# Fitting a nanobody to a helical face of an integrase

A tyrosine flanked by methionines marks a helical face of the target, an integrase from Cellvibrionales. Together with nearby leucines, these residues offer a largely nonpolar surface to a 114-residue nanobody.

The target sequence, possibly a single domain: MPTDSRTKSKKAYLVSLRHKLKKHLQLQSASANQVDRRWLNGFMAAGFHSGLISLSELKLEYMKAYRNAYGERMTEA

The starting nanobody: QVQLQESGGGLVQAGGSLRLSCAASGSILGPDFMGWYRQAPGKQREFVAISWGGNALYAGSVKGRFTISRDNAKNTVYLQMNSLEPEDTAVYYCNVFTPRGEYWGQGTQVTVSA

Structure prediction before any mutation:
Amino acid sequence: MPTDSRTKSKKAYLVSLRHKLKKHLQLQSASANQVDRRWLNGFMAAGFHSGLISLSELKLEYMKAYRNAYGERMTEA
Amino acid sequence: QVQLQESGGGLVQAGGSLRLSCAASGSILGPDFMGWYRQAPGKQREFVAISWGGNALYAGSVKGRFTISRDNAKNTVYLQMNSLEPEDTAVYYCNVFTPRGEYWGQGTQVTVSA
Repeated sequence: MPTDSRTKSKKAYLVSLRHKLKKHLQLQSASANQVDRRWLNGFMAAGFHSGLISLSELKLEYMKAYRNAYGERMTEA
Repeated sequence: QVQLQESGGGLVQAGGSLRLSCAASGSILGPDFMGWYRQAPGKQREFVAISWGGNALYAGSVKGRFTISRDNAKNTVYLQMNSLEPEDTAVYYCNVFTPRGEYWGQGTQVTVSA
């Protein structure tokens, strides 16, 4: 459905972003973390520049993933 | 609670370079986003670059010319601006976003002459 294609793309992007963030924040090897960070940065940049995700949404998704990985619950402002 | 001190602005000829600095003081805990926005006369404030957790993101208009970097020991973010154009003329604002709030610097003027 043409009218739903952006919503499907954004939904799929967010699912993938959350998975990548979770994996990234769990990596313990410095070299694996650095390579994965570059991949993640490219993924986030592509989503931002294509309009699939806003800067505000990226900040929120990162903060949520960070809290989940390190045992702290994010408090919404 | 977070104070931001910007420096490095000035007047430069087109094609030139400047390096902006923004030092954050006060208690910054947890994940934080440090970055730069700019506002030209008669225009809305616009995103330039942001850094967090080793990541960086740039506005399309500055990608390839500007580089954001961060010194965590000094709690300072930098913006290296190369190949400056007259369209880069603006007041540049430092921004810090944290779970506790968003903070802005007072701004530093960058003027690029033709």

Numbering runs sequentially along each chain and follows no antibody scheme. The structures, like every gain, loss and neutral effect described here, are computational estimates rather than measurements.

At the start, the binder's CDR1 and CDR2 loops meet at that tyrosine, target Tyr62, while CDR3 rests against target Lys59 and Met63. All replacements are in the binder, and each variant is built on and compared with the best design so far, called the reference.

## W52F

Taken alone, the W52F variant is predicted to bind more tightly than the starting design. Tryptophan and phenylalanine both lie against target Met44 and Tyr62 from this CDR2 position, and binder Leu57 loses its contact with target Phe48. The smaller ring may fit more comfortably, although the contacts do not establish why. This variant becomes the reference.

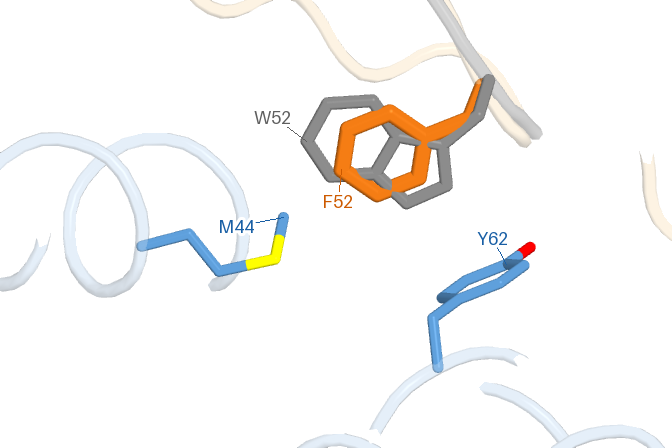
W52F beside target Met44 and Tyr62, with the old side chain gray, the new one orange and target residues blue. These views use one predicted model apiece and draw its polar contacts as dashes; some don't hold up in repeat predictions, and the text doesn't count them.

## P31G, A56T and P99Q

This variant is a keeper, with better predicted binding. In CDR1, Gly31 gives up the proline's packing against target Tyr62, Met63 and Tyr66, and only grazes the tyrosines. In CDR2, Thr56 retains the backbone hydrogen bond to target Asn41. In CDR3, the longer Gln99 settles against target Met63, which the reference's proline only brushes. Binder Leu57 also gains target Leu58. No single replacement can take the credit, and all three carry forward.

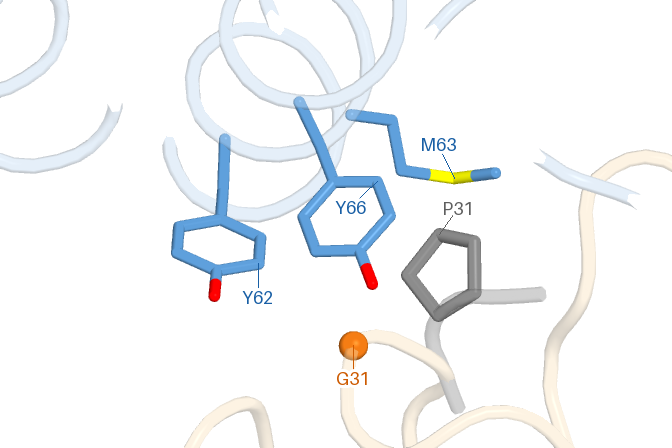
P31G with target Tyr62, Met63 and Tyr66.

## Y58S

At first pass, Y58S seems neutral for predicted binding. Binder position 58 hydrogen-bonds to target His49 through its backbone, which serine also supplies, so the ring appears dispensable. Binder Leu57 shifts from target Leu58 to Phe48. The reference keeps its tyrosine.

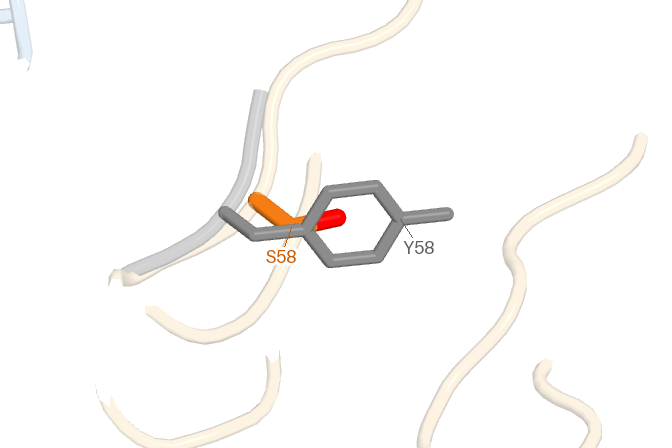
Y58S, with no target residue near enough to draw.

## F33L, Y58W and F97Y

This variant is predicted to bind worse and is dropped. Each replaced position keeps its partners, but CDR2 rearranges. Binder Phe52 trades target Met44 for Lys59 and a backbone hydrogen bond to Tyr62, while binder Asn55 trades packing against target Arg37 and Asn41 for a hydrogen bond to His24. The new polar contacts may not repay the lost packing.

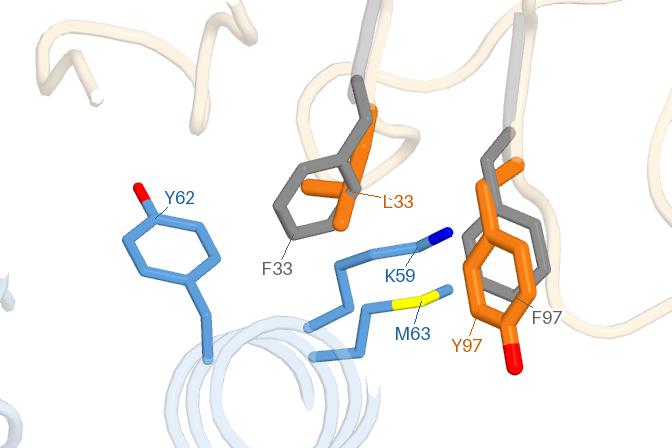
F33L and F97Y with target Lys59, Tyr62 and Met63.

## Y58H

Where Y58H is made, predicted affinity is preserved. The backbone bond to target His49 survives again, consistent with the side chain contributing little. The reference stands.

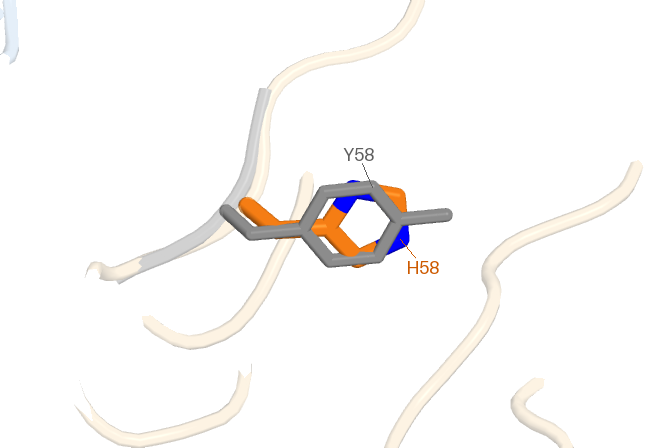
Y58H, with no target residue within drawing range.

## G53L, T56E and F97M

Taken together, these replacements are predicted to weaken binding greatly, and they are discarded. In the reference, binder Gly53 grazes target Arg37 and Tyr62, binder Thr56 bonds to target Asn41, and binder Phe97 covers target Lys59 and Met63. The variant cannot be placed reliably on the target, so its contacts are unknown. Crowding by leucine where glycine sat is one possible cause.

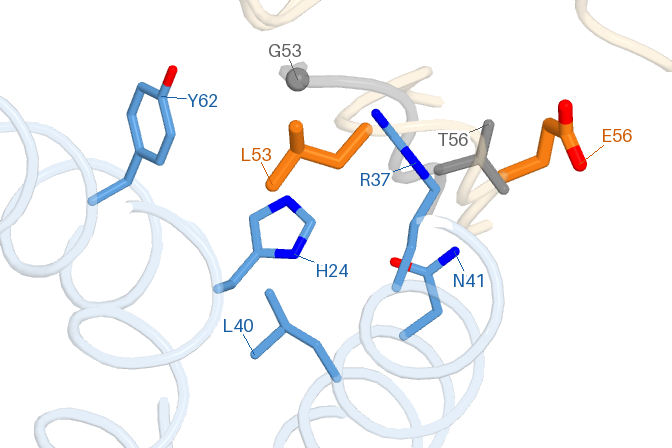
G53L and T56E with target His24, Arg37, Leu40, Asn41 and Tyr62.

## N55F

The N55F variant earns its place, with tighter predicted binding. The CDR2 asparagine lies against target Arg37, Asn41 and Met44. Phenylalanine keeps these neighbors and also reaches target His24, Leu40 and Tyr62. Its larger, nonpolar ring plausibly fills a hollow that the small amide leaves partly open, shielding leucine and methionine surface from water. Phe55 joins the reference.

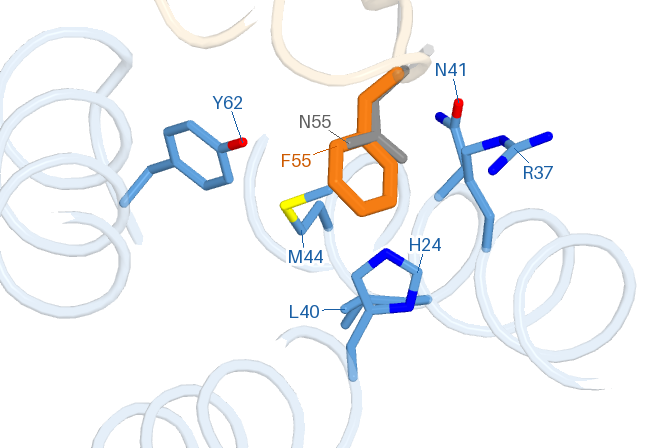
N55F among target His24, Arg37, Leu40, Asn41, Met44 and Tyr62.

## T98V

A quick look at T98V finds no evident change in predicted binding. The CDR3 threonine skims target Met63, and the similarly shaped valine skims target Thr75 instead. Neither engages much surface, and the replacement is not kept.

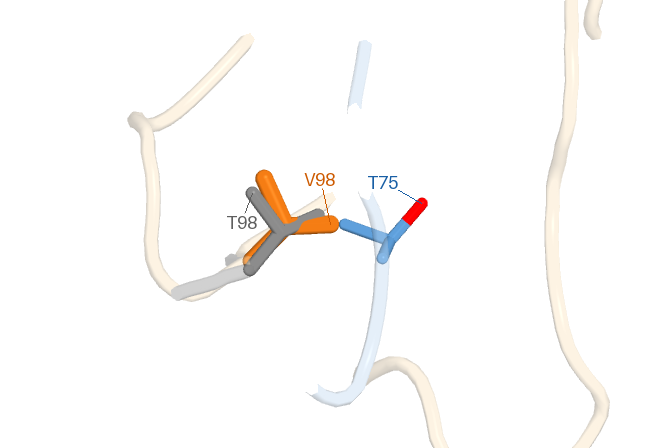
T98V near target Thr75.

## F97L

The F97L variant is predicted to bind about as well as the reference. Leucine covers target Lys59 and Met63 as phenylalanine does, suggesting that the lysine's hydrocarbon stem and the methionine need no aromatic partner in CDR3. Binder Phe97 stays.

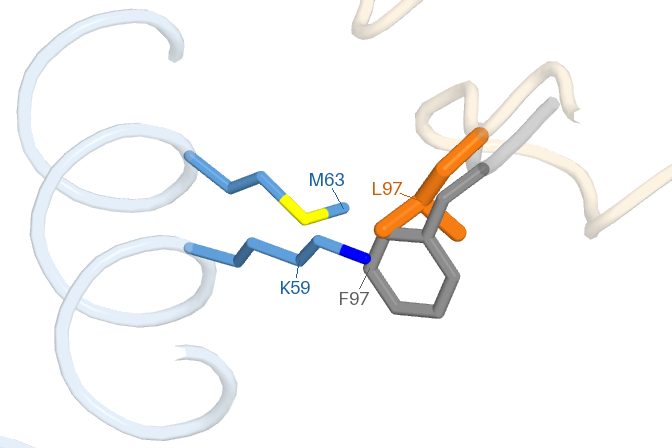
F97L against target Lys59 and Met63.

## L29S, G30S and G101A

With these replacements, computed affinity holds level. Binder position 29 exchanges glancing contact with target Met74 and Glu76 for an equally light touch on Tyr66. Binder positions 30 and 101 have no stable partner before or after. All three seem peripheral, and none is adopted.

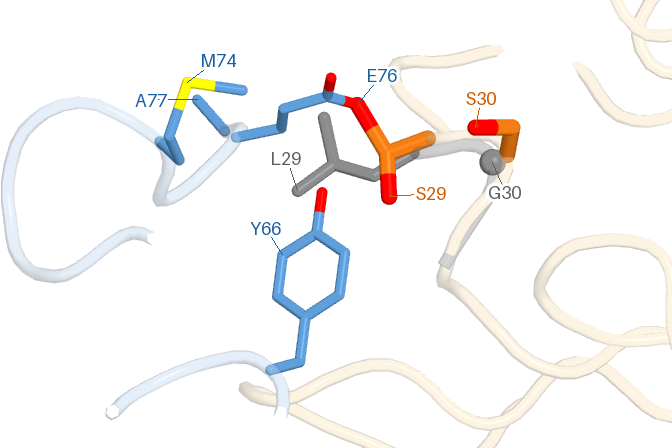
L29S and G30S with target Tyr66, Met74, Glu76 and Ala77.

## G30S

Taken alone, G30S is expected to bind about as tightly as the reference. Serine brushes target Tyr66 where the CDR1 glycine has no lasting contact, apparently too small an addition to matter. The glycine remains.

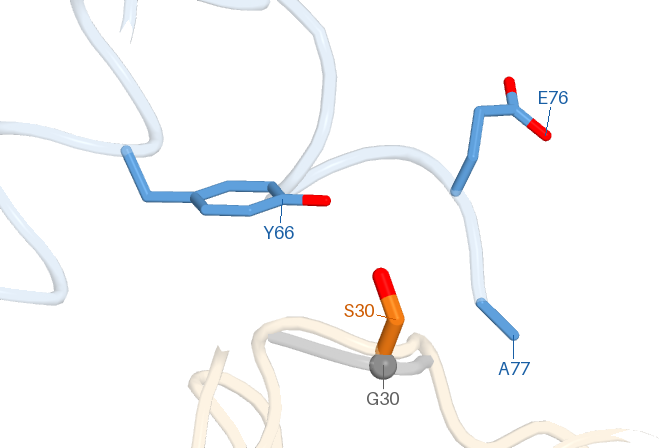
G30S with target Tyr66, Glu76 and Ala77.

## I28V, G53P and T56Y

This variant is one to drop, with far weaker predicted binding. Binder position 28 stays out of contact, and binder Tyr56 keeps the backbone bond to target Asn41. Binder Pro53 gains packing and a backbone hydrogen bond with target Tyr62, yet binder Phe52 and Leu57 both lose target Leu58. Proline's restricted backbone may distort CDR2, though the bulky tyrosine could also be responsible.

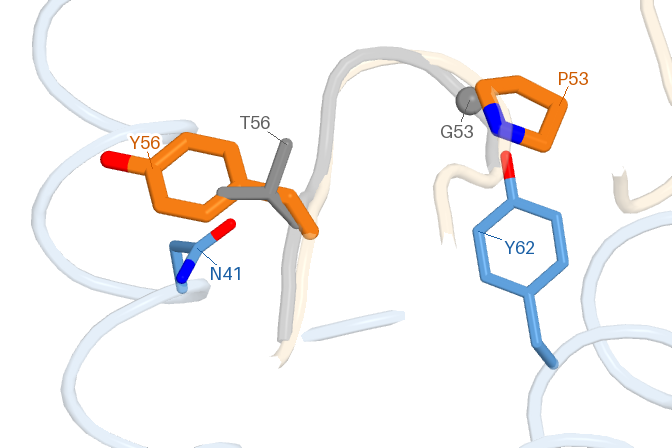
G53P and T56Y with target Asn41 and Tyr62.

## G101A

On inspection, G101A seems neutral for modelled binding. Neither residue makes sustained contact from this CDR3 position, so the added methyl group probably has no target surface to cover. The reference is unchanged.

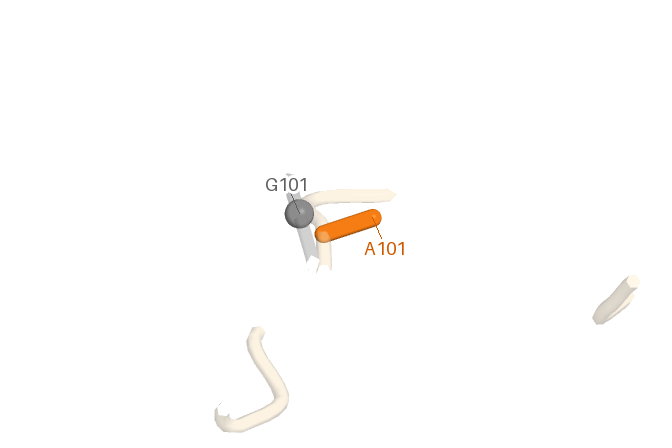
G101A, with no target residue close enough to show.

## G30D, Y58K and F97H

This variant is predicted to bind about equally well. Binder Asp30 finds no partner, and binder Lys58 retains the backbone bond to target His49. Binder His97 loses target Met63 but adds a hydrogen bond to its packing against target Lys59, perhaps an even exchange. Binder Leu57 moves from target Leu58 to Phe48. Nothing carries forward.

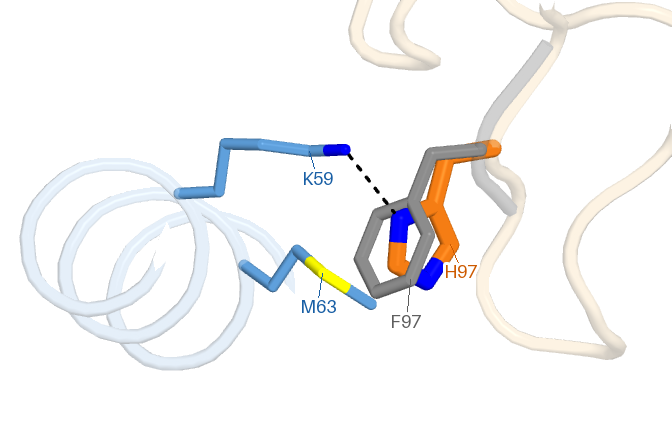
F97H with target Lys59 and Met63.

## G30N, G31P and Q99P

Where these replacements are made, predicted affinity is maintained. Binder Asn30 remains unengaged, binder Pro31 rests more fully on target Tyr62 and Tyr66, and binder Pro99 keeps target Met63 but lacks the glutamine's contact with target Met74. Restoring both prolines at no evident cost hints that A56T mattered in the earlier gain, but no variant isolates it. The reference stays as it is.

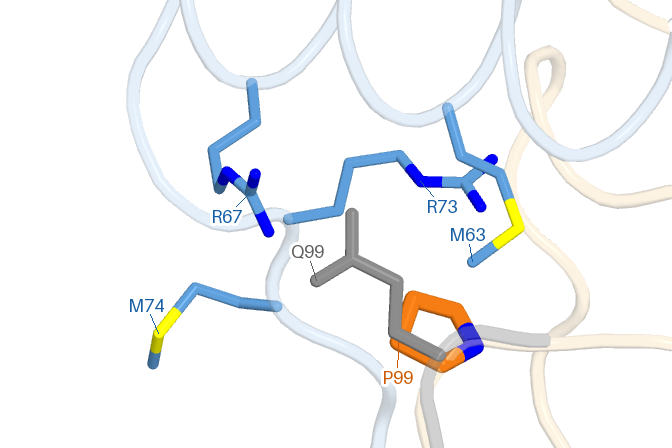
Q99P with target Met63, Arg67, Arg73 and Met74.

## F52W, F55N and Q99S

As a set, these replacements are predicted to loosen binding sharply. Binder Trp52 keeps the phenylalanine's partners, but binder Asn55 holds only Met44 of the target hollow. Binder Ser99 merely grazes target Met63 and Arg67, and binder Leu57 switches from target Leu58 to Phe48. The loss agrees with the separate gains from W52F and N55F, both undone here, although the shorter serine may contribute. The variant is rejected.

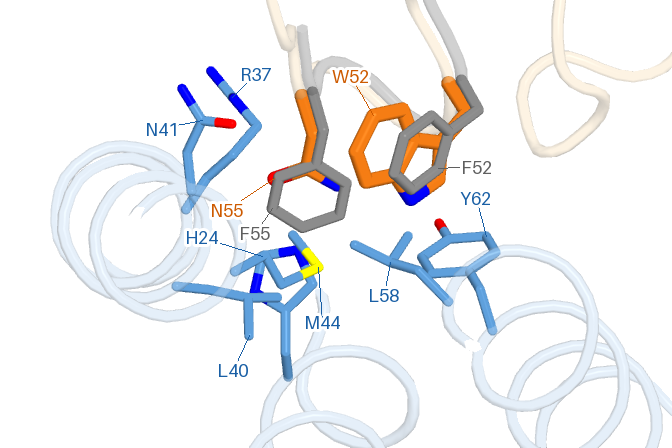
F55N and F52W with target residues including Leu40, Met44, Leu58 and Tyr62.

## L29F, G30M and F55W

This variant is set aside, its predicted binding far worse. Neither new CDR1 side chain holds on to the target, and the light touch on target Met74 and Glu76 disappears. Binder Trp55 keeps the phenylalanine's neighbors and adds a hydrogen bond to the backbone of target Arg37, but binder Phe52 loses target Leu58. The larger indole may displace CDR2, or the unpartnered nonpolar groups may unsettle CDR1.

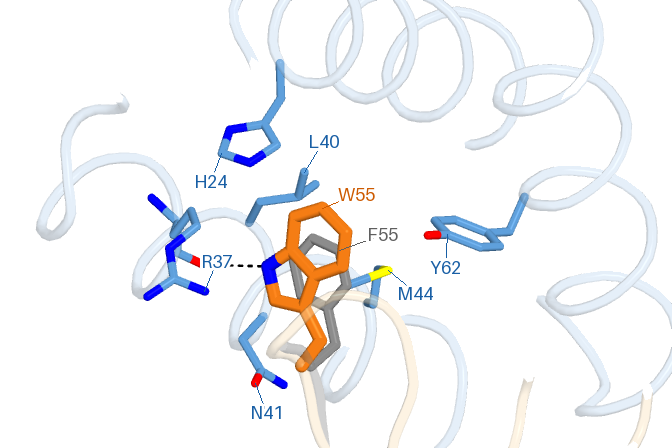
F55W among target His24, Arg37, Leu40, Asn41, Met44 and Tyr62.

## F33L, I50Y and F55W

At first reading, this combination seems to hurt predicted binding severely. Binder Leu33 keeps its partners, and binder Trp55 again bonds to the backbone of target Arg37. Binder Tyr50 reaches target Lys59 as well as Leu55, binder Phe52 gains both, and the binder's framework Tyr37 meets target Leu55. Binder Leu57, however, loses target Leu58.

Added contacts evidently need not mean a better fit. F33L and F55W each appear in another unfavorable variant, which casts suspicion on both without isolating either. The reference is retained.

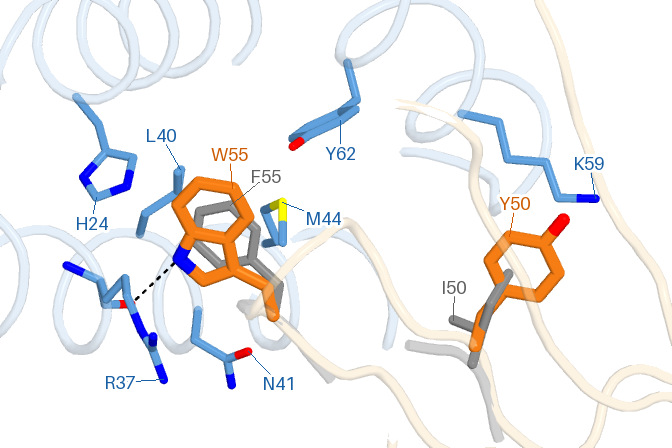
F55W and I50Y with target residues including Arg37, Met44, Lys59 and Tyr62.

## G30L, G53F and Y58D

This variant is predicted to bind far worse and is not kept. Binder Leu30 has no stable contact, and binder Asp58 preserves the backbone bond to target His49. Binder Phe53 presses against target Leu25, Tyr62 and Tyr66 and forms a backbone hydrogen bond to target Arg37, while binder Phe52 loses target Leu58. Because binder positions 30 and 58 tolerate other replacements, losing the small, flexible Gly53 is the likeliest cause, though the aspartate's charge cannot be excluded.

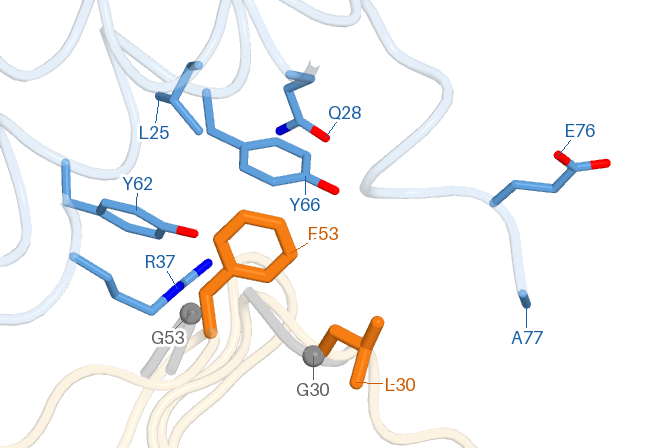
G53F and G30L with target residues including Leu25, Arg37, Tyr62 and Tyr66.

## The design with P31G, W52F, N55F, A56T and P99Q

The best design overall is the reference established by N55F. It is predicted to bind far better than the starting nanobody, and its interface is modelled with confidence.

Its sequence: QVQLQESGGGLVQAGGSLRLSCAASGSILGGDFMGWYRQAPGKQREFVAISFGGFTLYAGSVKGRFTISRDNAKNTVYLQMNSLEPEDTAVYYCNVFTQRGEYWGQGTQVTVSA

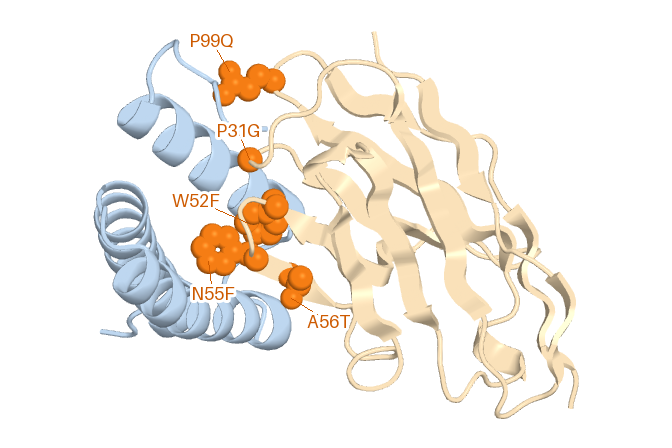
The final complex, with the target pale blue, the binder pale orange and side chains that differ from the start as orange spheres.

## What this target wants from a binder

The predictions favor a CDR2 with phenylalanine at both 52 and 55. Binder Phe52 covers target Met44, Leu58 and Tyr62, while binder Phe55 occupies the hollow lined by target His24, Arg37, Leu40, Asn41, Met44 and Tyr62. These are the only gains traced to single replacements.

Nonpolar side chains complete the modelled interface. Binder Phe33 and Phe97 lie against target Lys59 and Met63, binder Phe47 and Ile50 against target Leu55, and binder Leu57 against target Ala45 and Leu58. Binder position 97 also accepts leucine and, in combination, histidine. Binder positions 56 and 58 hydrogen-bond through their backbones, with threonine the best-supported choice at 56 and tyrosine, serine or histidine serving equally at 58. Small changes at binder positions 30, 98 and 101 offer little.

The predictions disfavor combinations that replace binder Gly53, put tryptophan at 55 or shrink Phe33 to leucine, although none of these changes is tested alone. They favor a CDR2 that keeps its glycine and fills the surface around target Met44 and Tyr62 without overfilling it.